Researcher: The target is an MbcA/ParS/Xre antitoxin family protein from Pseudoalteromonas: MSDNVLDIAKLGQFCVKYFGNIENFNGWLDTPVLLFNGEPPRRYMNSIRGRELIKQAVNKLKYSHTA

The starting minibinder is: MEKYTRALFRAARDPELARRFAARARRRSRETGRDFSEYMRRFAELASKRELSGEEEIEAGILLIALINILEEIFAGQ

This is the structural model for those sequences.
């Protein structure tokens, strides 16, 4: 199994904590997001920089719940 | 992660672990409406390929998360 697949799974475990389940995360990956210039986040899953941007985006979503 | 990833590959070679996995996968499939046996089949297909496209690598990573949750339950004694 490639190291890239394992890195993707690690990011997914982090993100699923926010999204609640894998199906919600997978759906969000296909939802256009302004932070990604209106592109679905899935397009950023295969590079180190892209995964860092995804982690940052999820962290921002987490902070939107601190009211 | 690596512990359960190794265990998932062992399930292909260990009939008792495979049987326990399959039973829980069937239960999850009934509860969620998702075909976890198909998830395992697809993951095994991707894992057998010499090279994956970028989309296939993403798919494999997402399938791995779903399957590892089943392994976590087995090893936790649930």
């Amino acid at each position: 199994m490639s190291d890239n697949v394992l890195d993707i799974a690690k990011l997914g475990q982090f993100c699923v904590k926010y999204f609640g389940n894998i199906e919600n995360f997978n759906g969000w990956l296909d939802t256009p997001v302004l932070l990604f210039n209106g592109e679905p986040p899935r397009r950023y899953m295969n590079s180190i920089r892209g995964r860092e941007l995804i982690k940052q985006a999820v962290n921002k979503l987490k902070y939107s719940h601190t009211a | 992660m690596e512990k359960y990833t190794r265990a998932l590959f062992r399930a292909a070679r260990d009939p008792e672990l495979a049987r326990r996995f399959a039973a829980r996968a069937r239960r999850r499939s009934r509860e969620t409406g998702r075909d976890f046996s198909e998830y395992m089949r697809r993951f095994a297909e991707l894992a057998s390929k010499r090279e994956l496209s970028g989309e296939e690598e993403i798919e494999a990573g997402i399938l791995l998360i779903a399957l590892i949750n089943i392994l976590e339950e087995i090893f936790a004694g649930q």

Modeller: All structures and binding effects here are computed and would need testing by experiment.

Researcher: Is the L52Q+E55H+E57Y variant a poorer binder than the starting design?

Modeller: Yes, a far poorer one is predicted. Binder E57 originally hydrogen-bonds to target S2 and N4, while L52 and E55 only graze the target. The variant has no reliable pose, so blaming the loss of E57 is an inference.

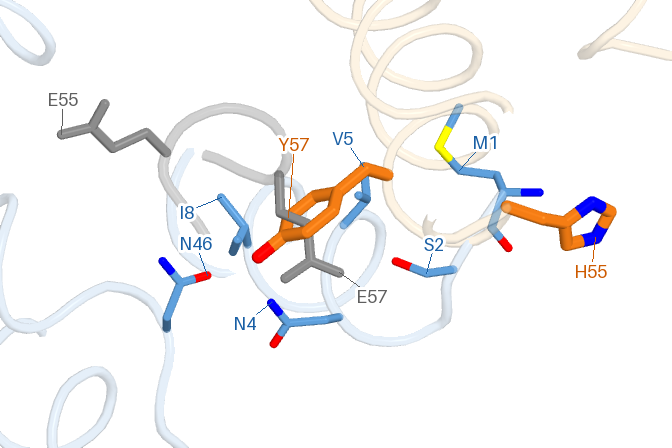
E57Y and E55H overlaid on the earlier pose near target S2, N4 and N46, with old side chains gray, new ones orange and target residues blue. The close-ups each come from a single predicted structure, whose polar contacts are dashed; only those that persist from model to model count as bonds in the text.

Researcher: Does A60K+L64R+E72D improve complementarity?

Modeller: No, predicted binding worsens greatly. Binder A60 and L64 normally rest on target V5 and A9. Long, charged side chains probably suit that nonpolar patch badly, though no dependable pose emerges to show it.

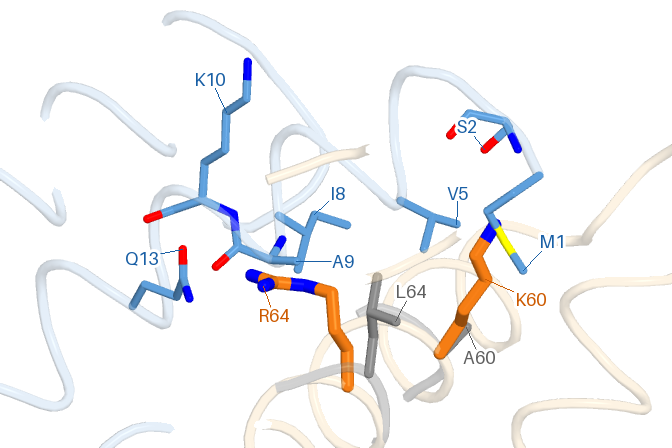
L64R and A60K overlaid on the earlier pose near target V5 and A9.

Researcher: Determine whether binding rises after L64I.

Modeller: No, it is predicted to stay flat. Isoleucine covers target A9 as leucine does, and an added contact between binder E2 and target L6 brings no clear benefit. L64 stays.

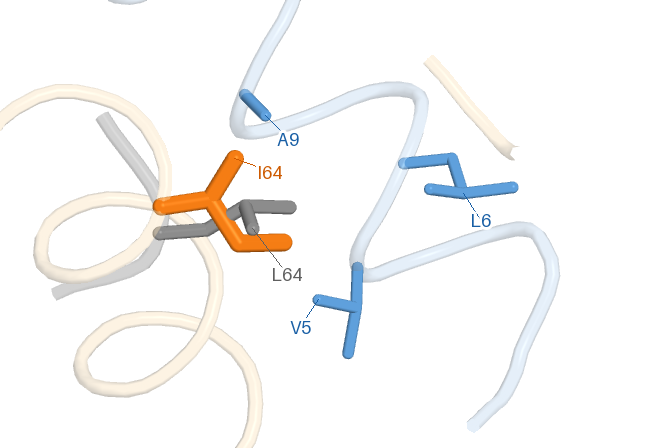
L64I beside target V5, L6 and A9.

Researcher: Would F9V+E57N+I58E compromise the binder's hold?

Modeller: Yes, the predicted hold is far weaker, and the pose is uncertain. The swaps shrink the side chain on target M1, alter the hydrogen-bond partner of target S2 and N4, and put a charge where isoleucine meets target M45. Any could contribute.

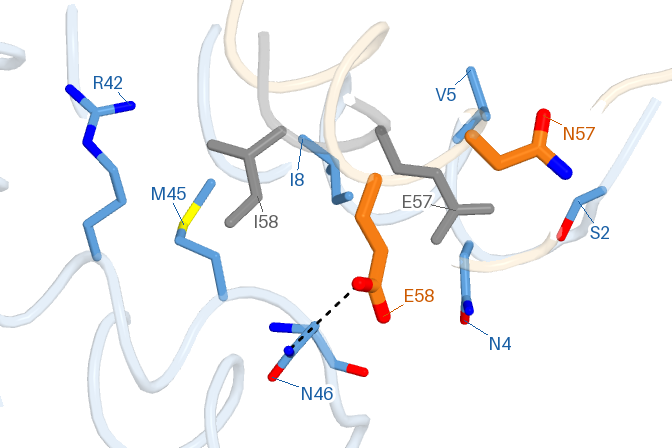
E57N and I58E with target S2, N4, M45 and N46.

Researcher: Label R34Q+A60P+G61E as gain, loss or neutral.

Modeller: A large predicted loss, with no trustworthy pose. Proline may distort the binder's fourth helix, its main contact surface. Glutamate may not fit where G61 skims target V5, I8 and A9.

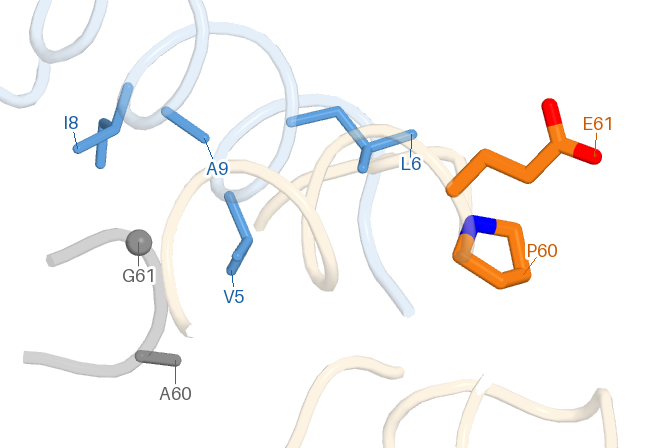
G61E and A60P overlaid on the earlier pose near target V5, I8 and A9.

Researcher: Does E2D+R30P+I65L reduce binding?

Modeller: No, it greatly increases predicted binding, making this the best design so far. Binder positions 2 and 30 make no lasting target contact. L65 keeps target G12, Q13 and I22 but leaves A9, while binder I62 eases away from target I22. Leucine suits a helix better than isoleucine, which may help, but the contacts don't explain the gain and no swap is isolated.

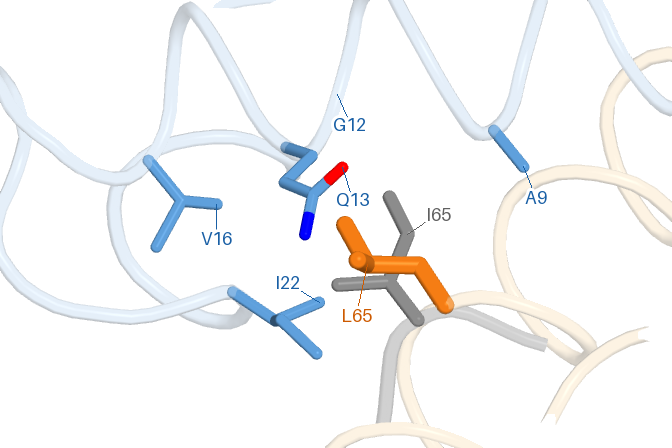
I65L beside target G12, Q13 and I22.

Researcher: Is A47Y a poorer binder than that new best design?

Modeller: No, it is predicted to be equivalent. Tyrosine on the third helix lies against target M1, which alanine only brushes, but binder A60 loses its contact there. That looks like an even trade, and A47 stays.

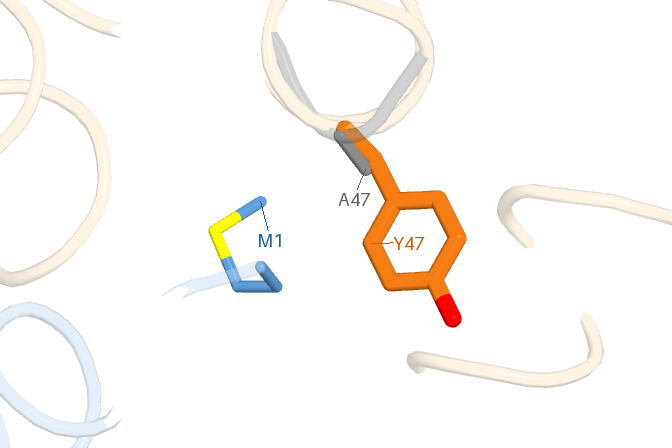
A47Y beside target M1.

Researcher: Does A47L improve complementarity?

Modeller: No, computed binding is essentially unchanged. Leucine finds no steady partner. Target L6 trades binder F9 for L64, and target M1 loses binder F43 and A60, suggesting these contacts can shift at little cost.

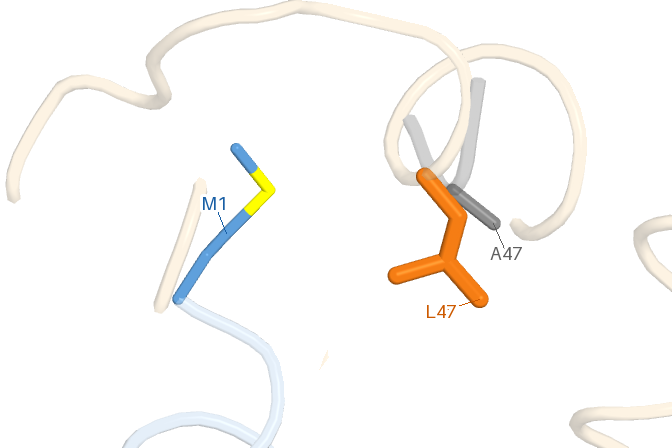
A47L with target M1.

Researcher: Determine whether binding rises after E55D+I58Q+G61N.

Modeller: No, it is predicted to fall steeply, and the binder cannot be placed with confidence. I58 otherwise lies against target R42, M45 and N46. Losing that hydrophobic side chain could hurt, as could crowding at binder position 61.

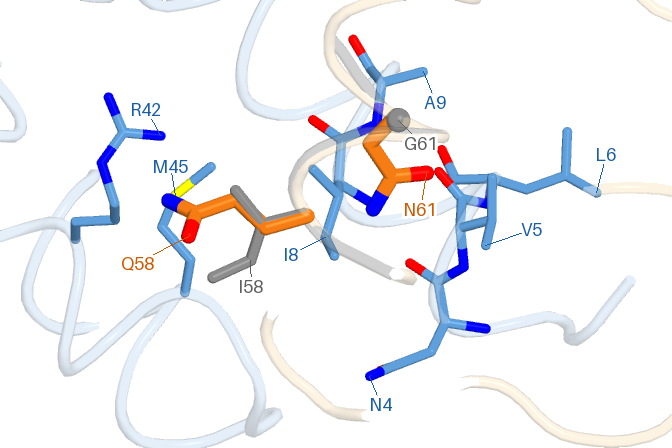
I58Q and G61N overlaid on the earlier pose near target I8, R42 and M45.

Researcher: Would F9L+A47M+E51S compromise the hold?

Modeller: Unlikely; the modelled hold stays about the same. Binder L9 keeps target M1 but loses L6, and binder M47 reaches target V5. Binder F43 and A60 also leave target M1. The hydrophobic contacts seem merely redistributed, and the swaps are not kept.

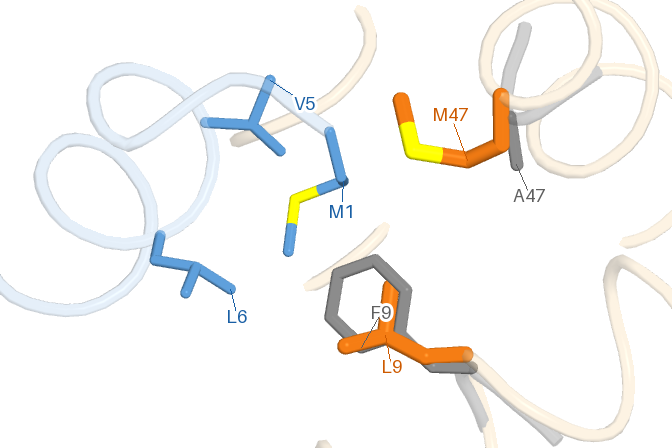
F9L and A47M beside target M1, V5 and L6.

Researcher: Is R28H+I62M+E72K a gain, a loss or neutral?

Modeller: A predicted gain, and all three carry forward. Binder I62 only skirts a largely hydrophobic patch, whereas M62 settles against target F25 and L29. Methionine's longer, flexible chain plausibly fills that space. Binder position 28 still has no steady contact and 72 still grazes target Q13, though their contributions cannot be excluded.

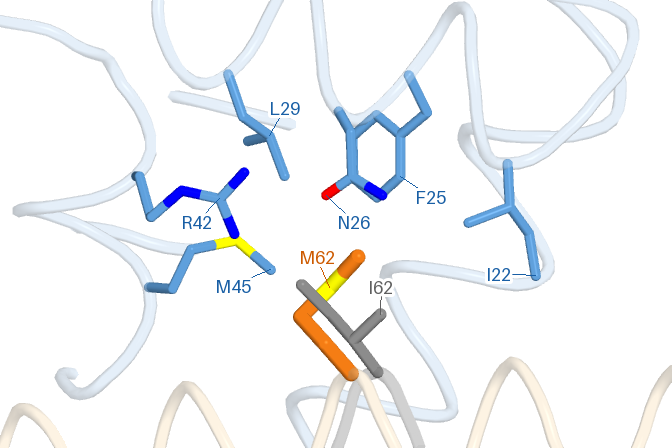
I62M beside target I22, F25 and L29.

Researcher: Does D35A reduce binding?

Modeller: No, predicted binding holds. Neither side chain at this third-helix position steadily touches the target, so removing the charge apparently matters little. D35 stays.

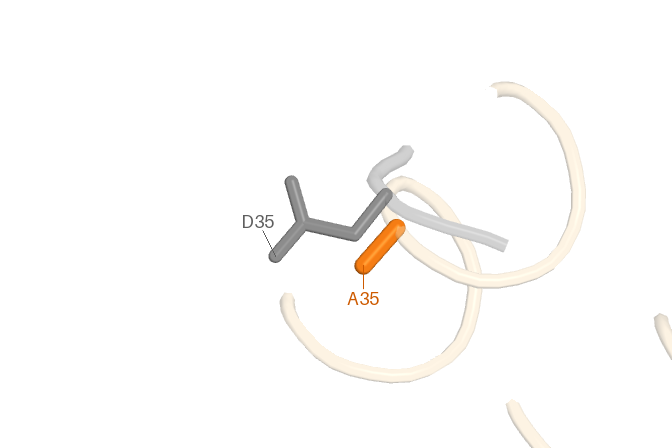
D35A, with no target residue near enough to draw.

Researcher: Is F9Y+E57Q+A66L a poorer binder than the best design so far?

Modeller: Yes, far poorer in the prediction. Binder Q57 keeps the hydrogen bond to target N4 but loses the one to S2, and binder Y9 loses target L6. New contacts, including binder L66 against target I22, do not compensate. Glutamate's carboxylate may suit the start of the target helix better than a neutral amide, but that swap is not isolated.

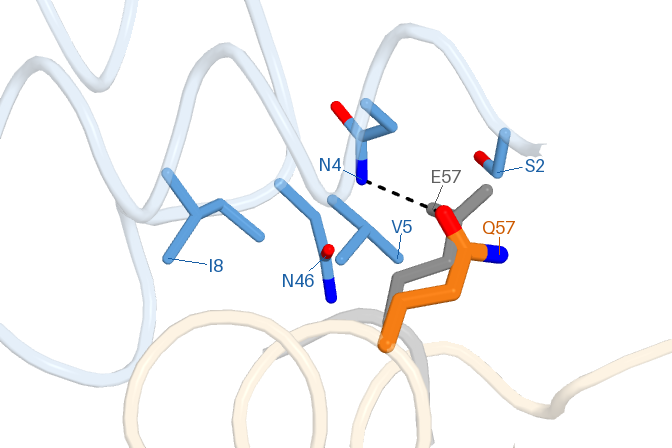
E57Q beside target S2, N4 and V5.

Researcher: Does G54Q+E57I+I58Q improve complementarity?

Modeller: No, predicted binding worsens. Binder Q58 hydrogen-bonds to target N46 and the backbone of target R42, and Q54 adds a backbone hydrogen bond to target N46. However, isoleucine at 57 cannot make the bonds to target S2 and N4. The new polar contacts apparently do not repay what is lost.

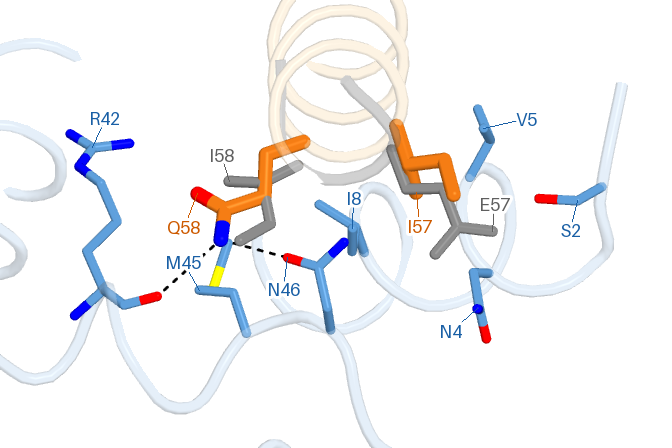
I58Q and E57I beside target S2, N4, R42 and N46.

Researcher: Determine whether binding rises after R50P.

Modeller: No, computed binding stays flat. This binder loop position has no lasting target contact with either residue and seems to tolerate proline. R50 stays.

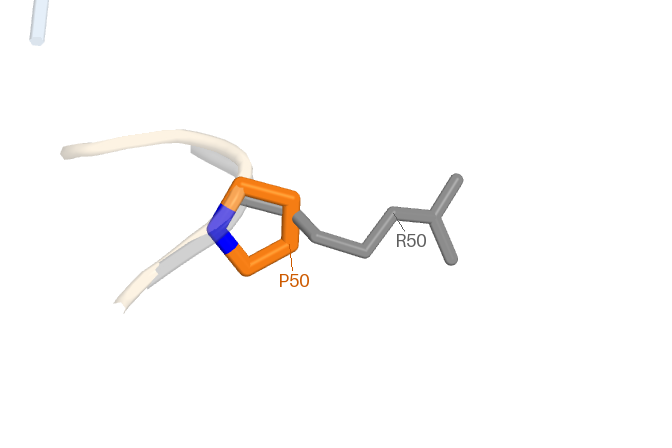
R50P, with no target residue near enough to draw.

Researcher: Would A47W+G61V+N69F compromise the hold?

Modeller: Yes, it is expected to weaken severely, with no reliable pose. All three add bulk: at 47 near target M1, at 61 facing target V5, I8 and A9, and at 69 against target I22. Crowding at 61 would fit the earlier variants that replace this glycine.

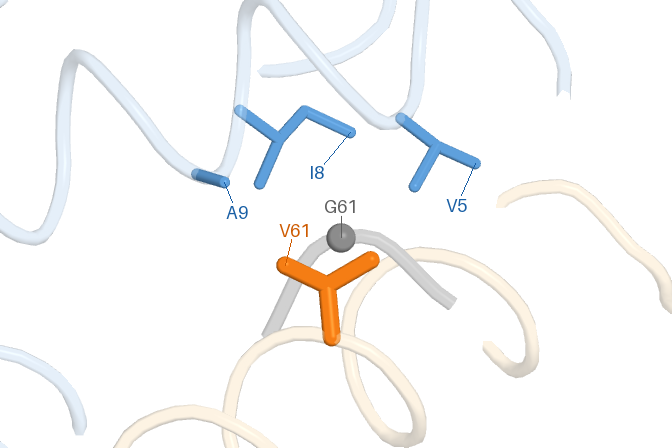
G61V with target V5, I8 and A9.

Researcher: Label G54H+I58S+N69W as gain, loss or neutral.

Modeller: A large predicted loss. Binder H54 leans on target N46, and W69 spans target V16 and I22, but the small S58 gives up isoleucine's packing against target R42, M45 and N46. That gap is a plausible cause, though the bulkier swaps may also cost something.

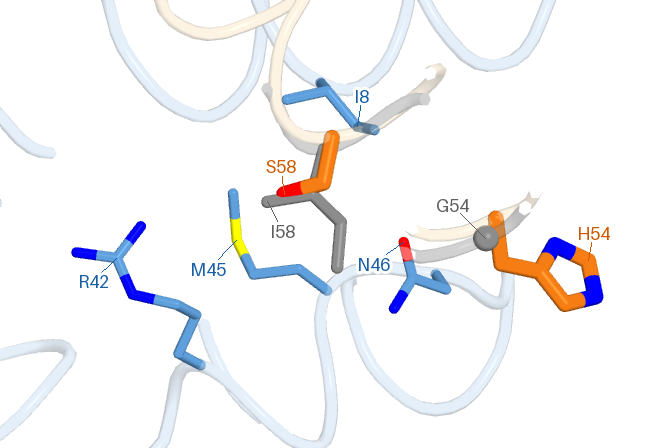
I58S and G54H near target R42, M45 and N46.

Researcher: Does L52I+G61Y+L64I reduce binding?

Modeller: Yes, it sharply reduces predicted binding and leaves the pose unresolved. L64I alone is neutral in the starting design, and binder L52 only brushes target M1 and V5. Suspicion falls on G61Y, whose ring probably keeps the helices from approaching closely.

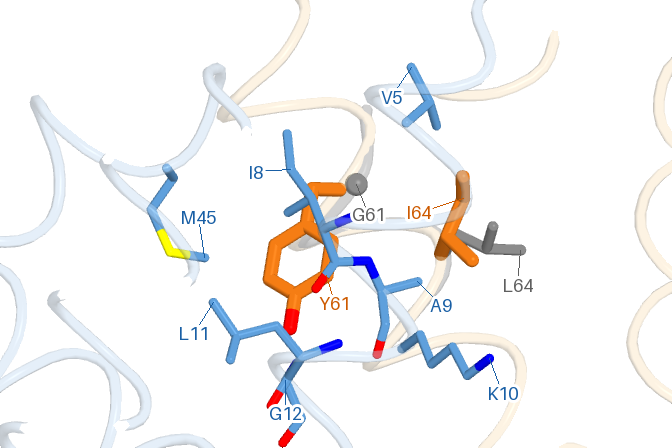
G61Y and L64I overlaid on the earlier pose near target V5, I8 and A9.

Researcher: Is N69L a poorer binder than the best design so far?

Modeller: No, it is predicted to be better, and it is kept. Leucine retains target I22 and adds V16, while binder I68 now rests on target Q13 and binder K72 hydrogen-bonds to it. This single swap earns the credit, probably because a nonpolar side chain matches valine and isoleucine better than asparagine does.

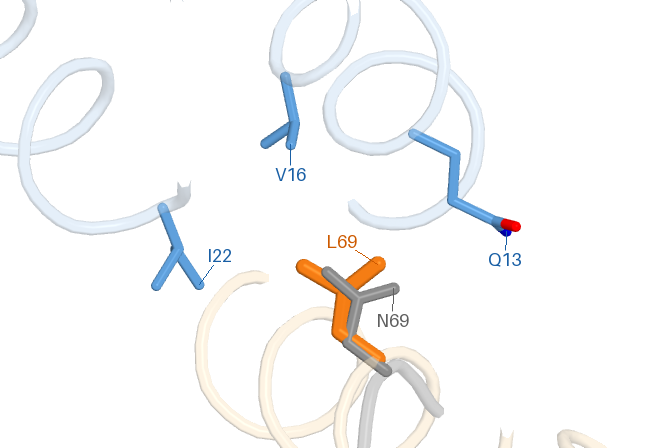
N69L beside target Q13, V16 and I22.

Researcher: Which design is best overall?

Modeller: The one carrying E2D+R28H+R30P+I62M+I65L+N69L+E72K, predicted to bind far better than the start, with a confidently modelled interface: MDKYTRALFRAARDPELARRFAARARRHSPETGRDFSEYMRRFAELASKRELSGEEEIEAGMLLLALILILKEIFAGQ

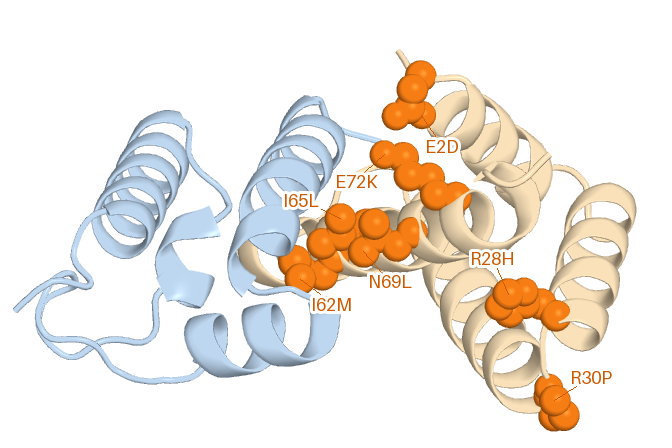
The final complex, with the target pale blue, the binder pale orange and changed side chains as orange spheres.

Researcher: What does this target want from a binder?

Modeller: The predictions favor a hydrophobic face on the binder's fourth helix: I58 against target R42, M45 and N46; M62 against target I22, F25 and L29; L65 across target G12, Q13, I22 and F25; and L69 on target V16 and I22. Hydrogen bonds flank that face, from binder E57 to target S2 and N4, and from binder K72 to target Q13.

They also favor keeping glycine at 61, alanine at 60 and leucine or isoleucine at 64. Variants that replace E57, make 58 polar, enlarge 61, or introduce charge at 60 and 64 or proline at 60 all fare worse, although always alongside other swaps. Changes at binder positions 35, 47 and 50 offer little predicted benefit on their own.